Mutational analysis of a minibinder designed against RimI

The target was the ribosomal protein S18 acetylase RimI.

Target sequence: MKMNIEPMNYDGAKQISKWIYKEPYSIYSMDGSENCISELLNGTYFLVSDEENNIIGYYCFGESAQVPVENKFGVYNCKDIIDIGLGIKPNLCGQGIGLEFLSNGLNFANNKLSVKRIRLTVAAFNQRAIKVYKSAGFEKINSFVRISETEEVEFWVMLK

Starting minibinder: MKKITLEPGERVLKILRKELKTDPDTGKEYYDVDYLFQDKNGEIFLLPNDPFDIEHYEEIFLN

The two are predicted to dock like this:
């Protein structure tokens, strides 16, 4: 599948902001708000589409790809490391395109951003994504837990 | 080793583990810490395996 990458645009952000993921992946759903759309348009997000202009997903890079508390971790020297975030359109999840989608984003980062190492943060329950990341050469280097009144979510930090 | 600063509204709620370790590359001692951290929005995180040099540990955890 050929995947086209372009800077996020308003129409893309509006659509993505309304995406709803099935349980247990609902934590990845966005709320459709203007704040959400503004985040998607902050210059760090990229829209991914097929040759028919159907949206496949998005990538983001840098702080936008982190859980905010990660700025407090003294985990590792961060020189020449960039964080990647990615989301596949809900109805395309589980269709076997995960590694191809990830590889497309990694190639883009390497060619356009000249980074040496790429890091990502993934919910630990998302074993489907973790399998894909391990297949691409990512290894778990740390974890943390977000605690709320309704849930505790463990996150893995993985580095390639 | 990244040095953190507690911003207004942020705090350490509890130290869960404190272990003295030695960096194999430099020979320097440091604390490896698991702790509960509350951000400015009130969200609570368990932050494991966070290294602090000894002076920085005292600044953050011992007031």
């Amino acid at each position: 599948m050929k995947m086209n990458i372009e800077p996020m645009n308003y129409d893309g952000a509006k659509q993505i902001s309304k995406w709803i993921y099935k349980e247990p992946y609902s934590i990845y759903s966005m709320d459709g708000s203007e704040n959400c759309i503004s985040e998607l348009l902050n210059g760090t997000y990229f829209l991914v589409s097929d040759e028919e202009n159907n949206i496949i997903g998005y990538y983001c890079f840098g702080e936008s790809a982190q859980v905010p508390v990660e700025n407090k971790f003294g985990v590792y020297n961060c020189k020449d490391i960039i964080d990647i975030g990615l989301g596949i359109k809900p109805n395309l999840c589980g269709q076997g395109i995960g590694l191809e989608f990830l590889s497309n984003g990694l190639n883009f980062a390497n060619n356009k951003l000249s980074v040496k190492r790429i890091r990502l943060t993934v919910a630990a329950f998302n074993q489907r994504a973790i399998k894909v990341y391990k297949s691409a050469g990512f290894e778990k280097i740390n974890s943390f837990v977000r605690i709320s009144e309704t849930e505790e979510v463990e996150f893995w930090v993985m580095l390639k | 080793m990244k040095k953190i600063t507690l911003e207004p509204g942020e705090r350490v709620l509890k130290i869960l583990r404190k272990e003295l370790k030695t960096d194999p590359d430099t020979g320097k001692e440091y604390y490896d810490v698991d702790y509960l951290f509350q951000d400015k929005n009130g969200e609570i995180f368990l932050l494991p395996n966070d290294p602090f040099d000894i002076e920085h540990y005292e600044e953050i955890f011992l007031n």

All structures were predicted, and each outcome came from comparing the modelled interfaces, so neither was measured.

The first variant combined K2M, L46P and D50L, and it underperformed the starting design in silico. No reliable binding mode was predicted. In the parent, loop residue K2 had hydrogen bonded to the backbone of target N71, and D50 had rested on target F73 while bonding to the backbone of G74. L46, in the binder's third strand, had formed a backbone hydrogen bond with target V145. Proline lacks an amide hydrogen and may have disrupted this strand pairing, although the other mutations also removed polar groups.

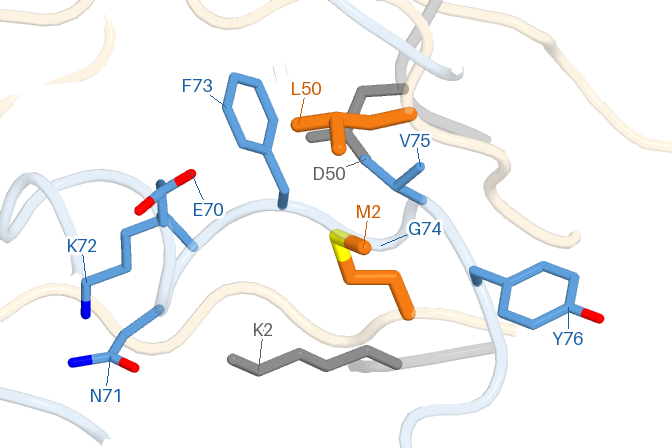
K2M and D50L overlaid on the parent's pose beside target residues E70 to Y76, with old side chains in gray, new ones in orange and the target in blue. Here and below, any dashes link polar atoms that lie close in one sampled model; only those that persist from model to model count as bonds in the text.

With Y35F and P48Y, the design outperformed its parent in silico, and both mutations were carried forward. Y35, in the second strand, had only grazed target K72, whereas F35 packed against F73, as binder I4 and F37 now also did. In the loop after the third strand, Y48 gave up the proline's contact with F73, kept those with target S143 and F144, reached V145 and made a backbone hydrogen bond to N142. Better burial of F73 and an extended strand pairing could each have contributed.

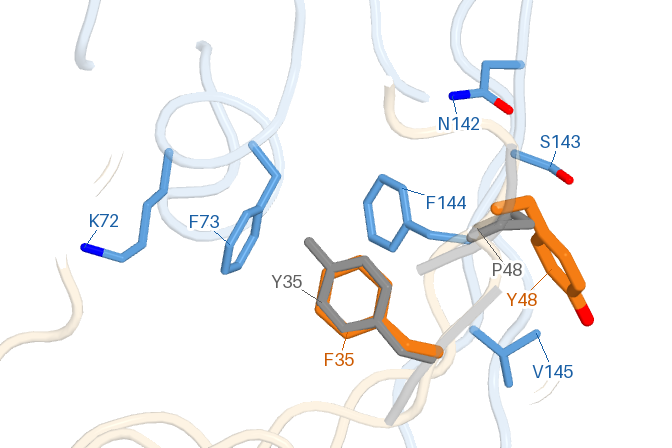
P48Y and Y35F with target K72, F73 and N142 to V145.

L6Y with Y48F underperformed the new parent in silico. Loop residue L6 had brushed target K72 and F73, but Y6 made no stable contact. F48 still lay against target F144 and V145, yet lost S143 and the bond to N142, and binder E10 stopped packing on K72. Because the lost bond had involved the binder's backbone, any effect of the missing hydroxyl was probably indirect.

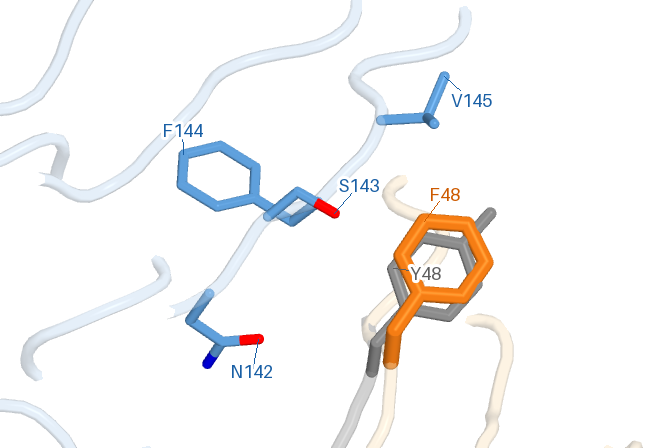
Y48F beside target N142, S143, F144 and V145.

Pairing T5W with L46V gave a variant that underperformed by a wide margin and could not be docked with confidence. The backbone of loop residue T5 had bonded to target K72, and L46 had both paired with and packed against target V145. Tryptophan may have been too bulky for the loop, but valine generally suits strands, and the contacts did not show which mutation was responsible.

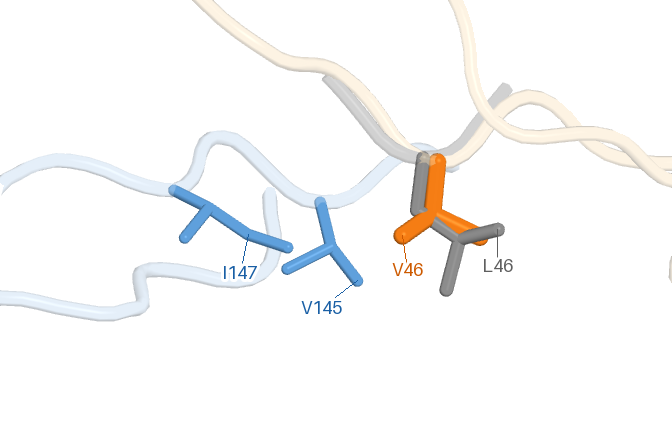
L46V next to target V145 and I147.

The triple mutant E10L, L36I and D50G also fell far below the parent in silico, with no dependable pose. Leucine could not reproduce the salt bridge from loop residue E10 to target K72, and glycine removed the side chain that D50 had laid against target F73. Either loss seemed a likelier cause than the conservative change at L36, which had scarcely reached target I147.

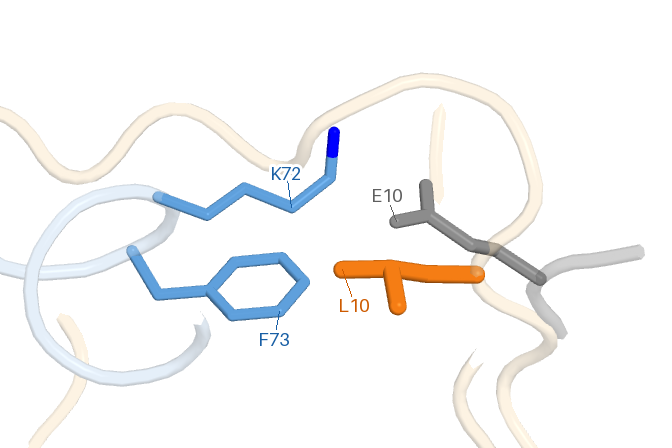
E10L overlaid on the parent's pose near target K72 and F73.

F37L and L46F together strongly underperformed, again leaving the complex uncertain. From the second strand, F37 had covered target V69 and F73, a hydrophobic helical surface that a smaller leucine might fill less well. The simultaneous introduction of a ring opposite target V145 prevented a firm assignment.

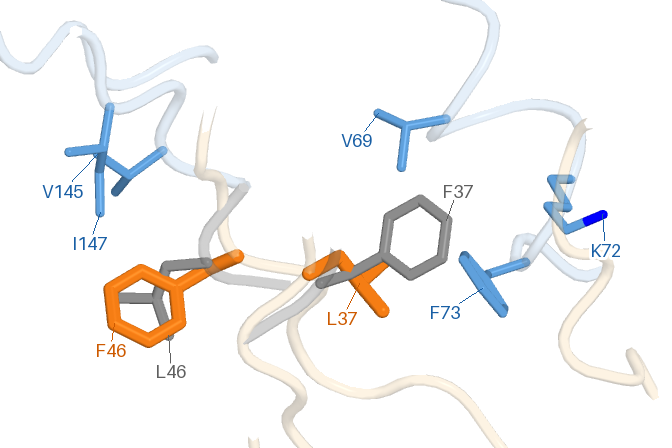
L46F and F37L overlaid on the parent's pose, with target V69, K72, F73, V145 and I147.

A variant carrying F37S, E43R and N49Q underperformed heavily in silico and yielded no credible pose. Serine removed the ring that had covered target V69 and F73. E43, in the third strand, had formed a salt bridge with target R146, so arginine would have brought like charges together. Glutamine lengthened the loop side chain that had hydrogen bonded to target N142. Any of these could have contributed.

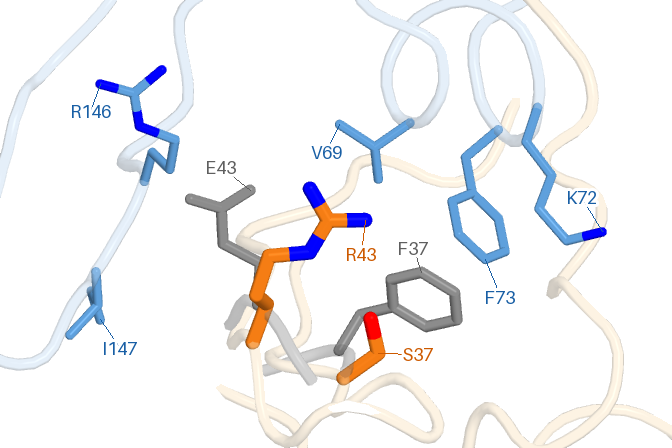
E43R and F37S overlaid on the parent's pose, with target V69, K72, F73, R146 and I147.

When L46V was combined with L47E, the design greatly underperformed and its placement was unresolved. L47 had lain against target V69, F73 and F144, bridging the target's helix and strand. Burying a carboxylate there would probably be costly, although the valine opposite V145 had already appeared in an unsuccessful variant.

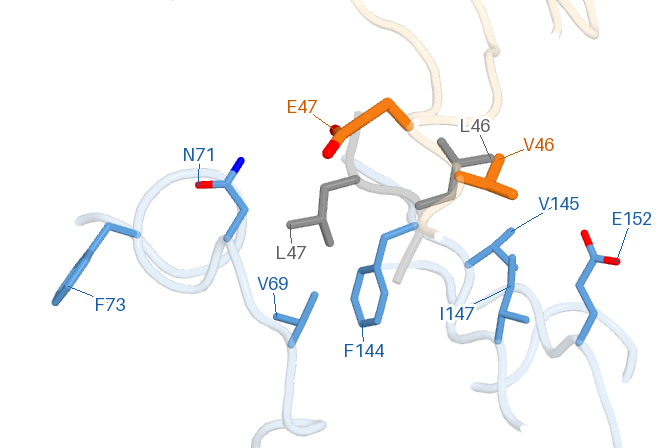
L46V and L47E among target residues including V69, F73, F144 and V145.

F45T with L46V likewise fared far worse than the parent, without a trustworthy predicted complex. The ring of F45, in the third strand, had spanned target V69, F144 and R146, which a short threonine was unlikely to do. As L46V was never tested alone, its share of the loss remained unknown.

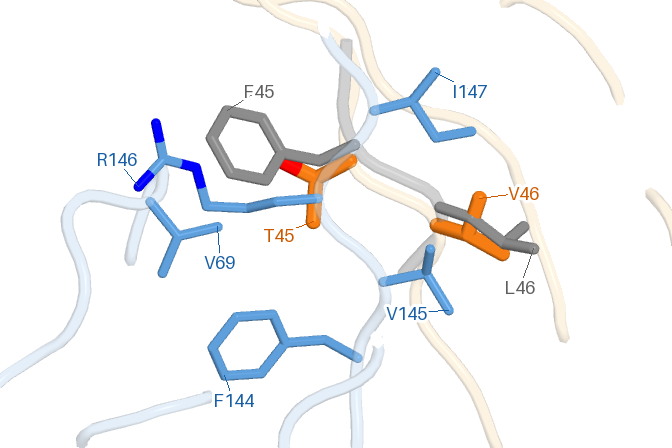
F45T and L46V facing target V69 and F144 to I147.

Mutating the same positions to give F45L and L46P produced another steep decline in silico and no settled pose. Leucine kept position 45 hydrophobic but offered less flat surface to target F144 and R146, while proline again threatened the backbone pairing with V145.

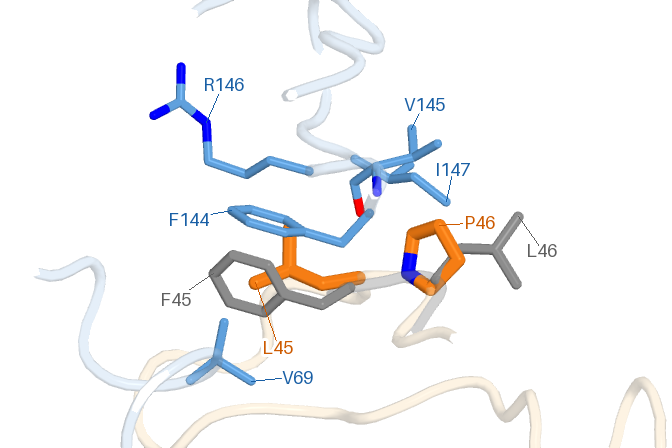
F45L and L46P overlaid on the parent's pose beside target V69 and F144 to I147.

The combination of F45Y and D50K outperformed the parent in silico and replaced it. Y45 retained the contacts with target V69, F144 and R146, consistent with a preference for an aromatic ring. K50, in the fourth strand, still packed on target F73 and added a salt bridge to E70, although binder L47 lost contact with F144. Lysine can lay its aliphatic stem on a ring while its amine reaches an acid, a plausible source of the gain that was not tested separately.

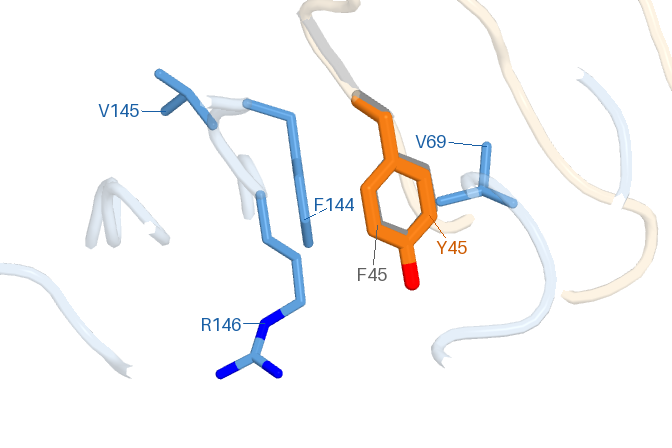
F45Y against target V69, F144, V145 and R146.

E43I with L46K in turn outperformed that parent, and both mutations were retained. E43 had by then only packed against target R146, without a stable salt bridge, and I43 kept this contact while extending to S148. K46 preserved both the backbone bond and the packing with target V145. Position 46 therefore did not require leucine, and a flexible, unbranched side chain appeared compatible with the pairing.

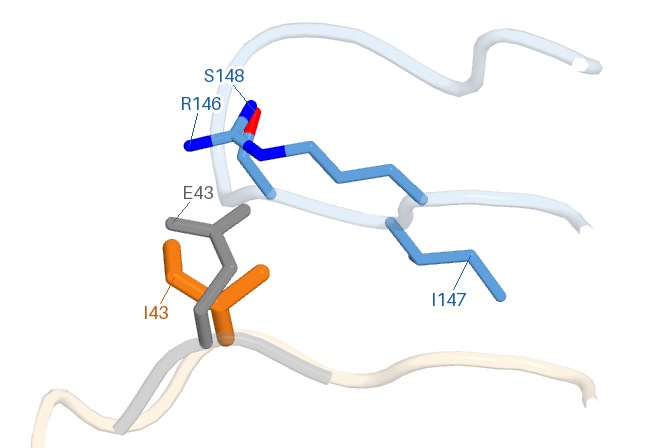
E43I beside target R146, I147 and S148.

The variant bearing K3F, R11K and H56Q outperformed its parent in silico and became the next parent. These positions lay in a loop, the first strand and the helix of the binder, respectively, and none made stable contact with the target before or after mutation. The contacts did not explain the improvement.

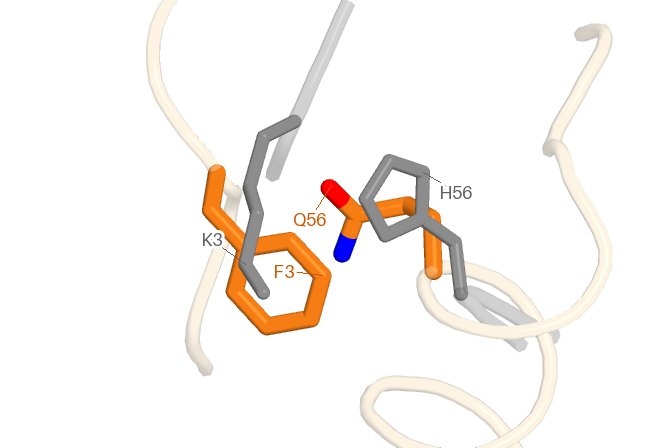
K3F and H56Q, with no target residue close enough to be drawn.

Introducing F37L, I43K and Y45T caused the design to underperform severely, and no convincing pose remained. The variant lost the ring that had covered target V69, K72 and F73 and the ring that had spanned V69, F144 and R146. It also placed a positive charge at a position adjoining target R146. Each change resembled one in an earlier unsuccessful variant, but their effects could not be separated.

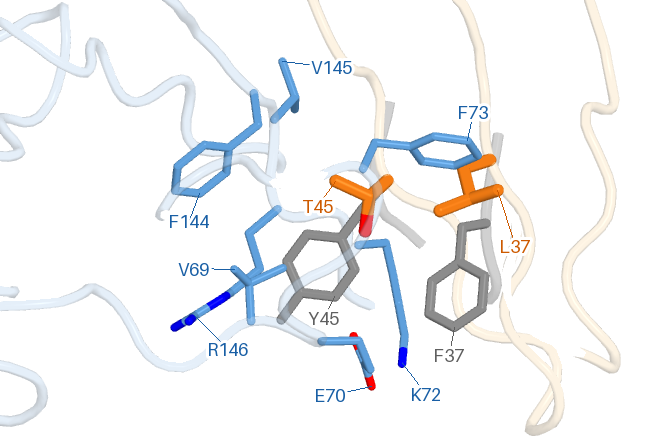
Y45T and F37L with target residues including V69, F73, F144 and R146.

The reversions Y45F, Y48P and K50D together left the design far behind the parent in silico. F45 kept the same target partners as tyrosine. P48 still packed on target S143 and F144 but lacked the backbone bond to N142, and binder N49 lost its own bond to that residue. D50 forfeited the salt bridge to target E70 and only skimmed F73. These losses implicated positions 48 and 50 more than position 45.

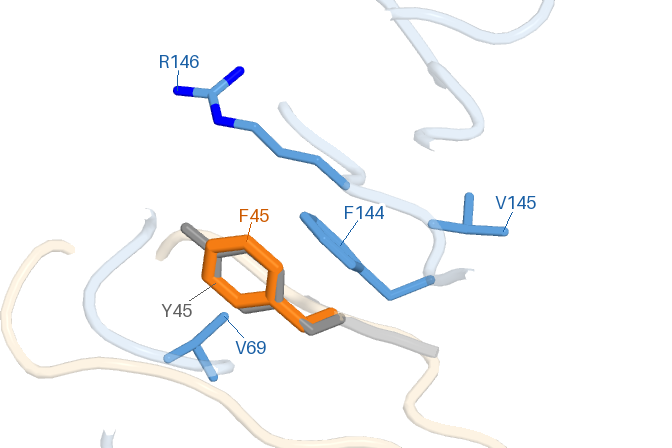
Y45F near target V69, F144, V145 and R146.

E7D with I43F markedly underperformed the parent. Loop residue E7 had hardly reached target K72, whereas D7 formed a salt bridge with it, and F43 contacted target R146 and S148 as isoleucine had. Elsewhere, however, binder F37 lost its packing on K72 and N49 its bond to N142. The mutations may have shifted the binder slightly, but the contacts did not readily account for so large a decline.

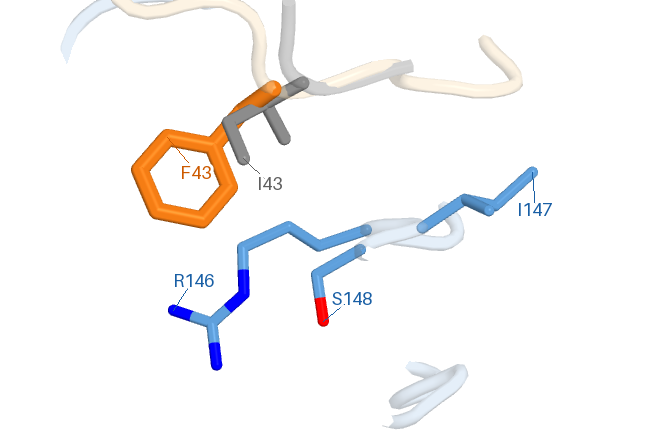
I43F alongside target R146, I147 and S148.

The best design overall carried K3F, R11K, Y35F, E43I, F45Y, L46K, P48Y, D50K and H56Q. It far outperformed the starting design in silico, and its interface was predicted with confidence.

Final minibinder: MKFITLEPGEKVLKILRKELKTDPDTGKEYYDVDFLFQDKNGIIYKLYNKPFDIEQYEEIFLN

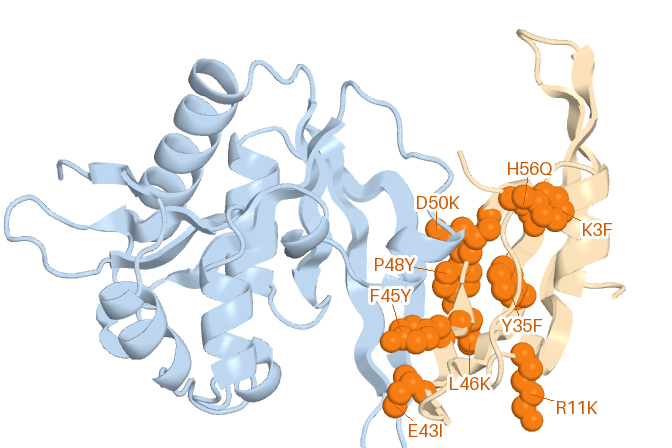
The final complex, with the target in pale blue, the binder in pale orange and side chains that differ from the starting design as orange spheres.

Taken together, the predictions favored a binder that paired with the target's strand and covered the adjacent helix, although no mutation was assessed alone. Binder positions 44 and 46 supplied backbone bonds to target I147 and V145, with leucine or lysine accepted at 46, while Y48 and N49 engaged N142. The hydrophobic surface formed by target V69, F73 and F144 was best served by phenylalanine at 35 and 37, an aromatic ring at 45 and leucine at 47. Around it, the predictions favored glutamate at 10 for target K72, lysine at 50 for E70 and isoleucine at 43 beside R146. Features to avoid, judged from the underperforming combinations, were smaller side chains at 37 or 45, an acid at 47, a basic residue or phenylalanine at 43, proline, valine or phenylalanine at 46, and changes that cost the hydrogen bonds to target N142.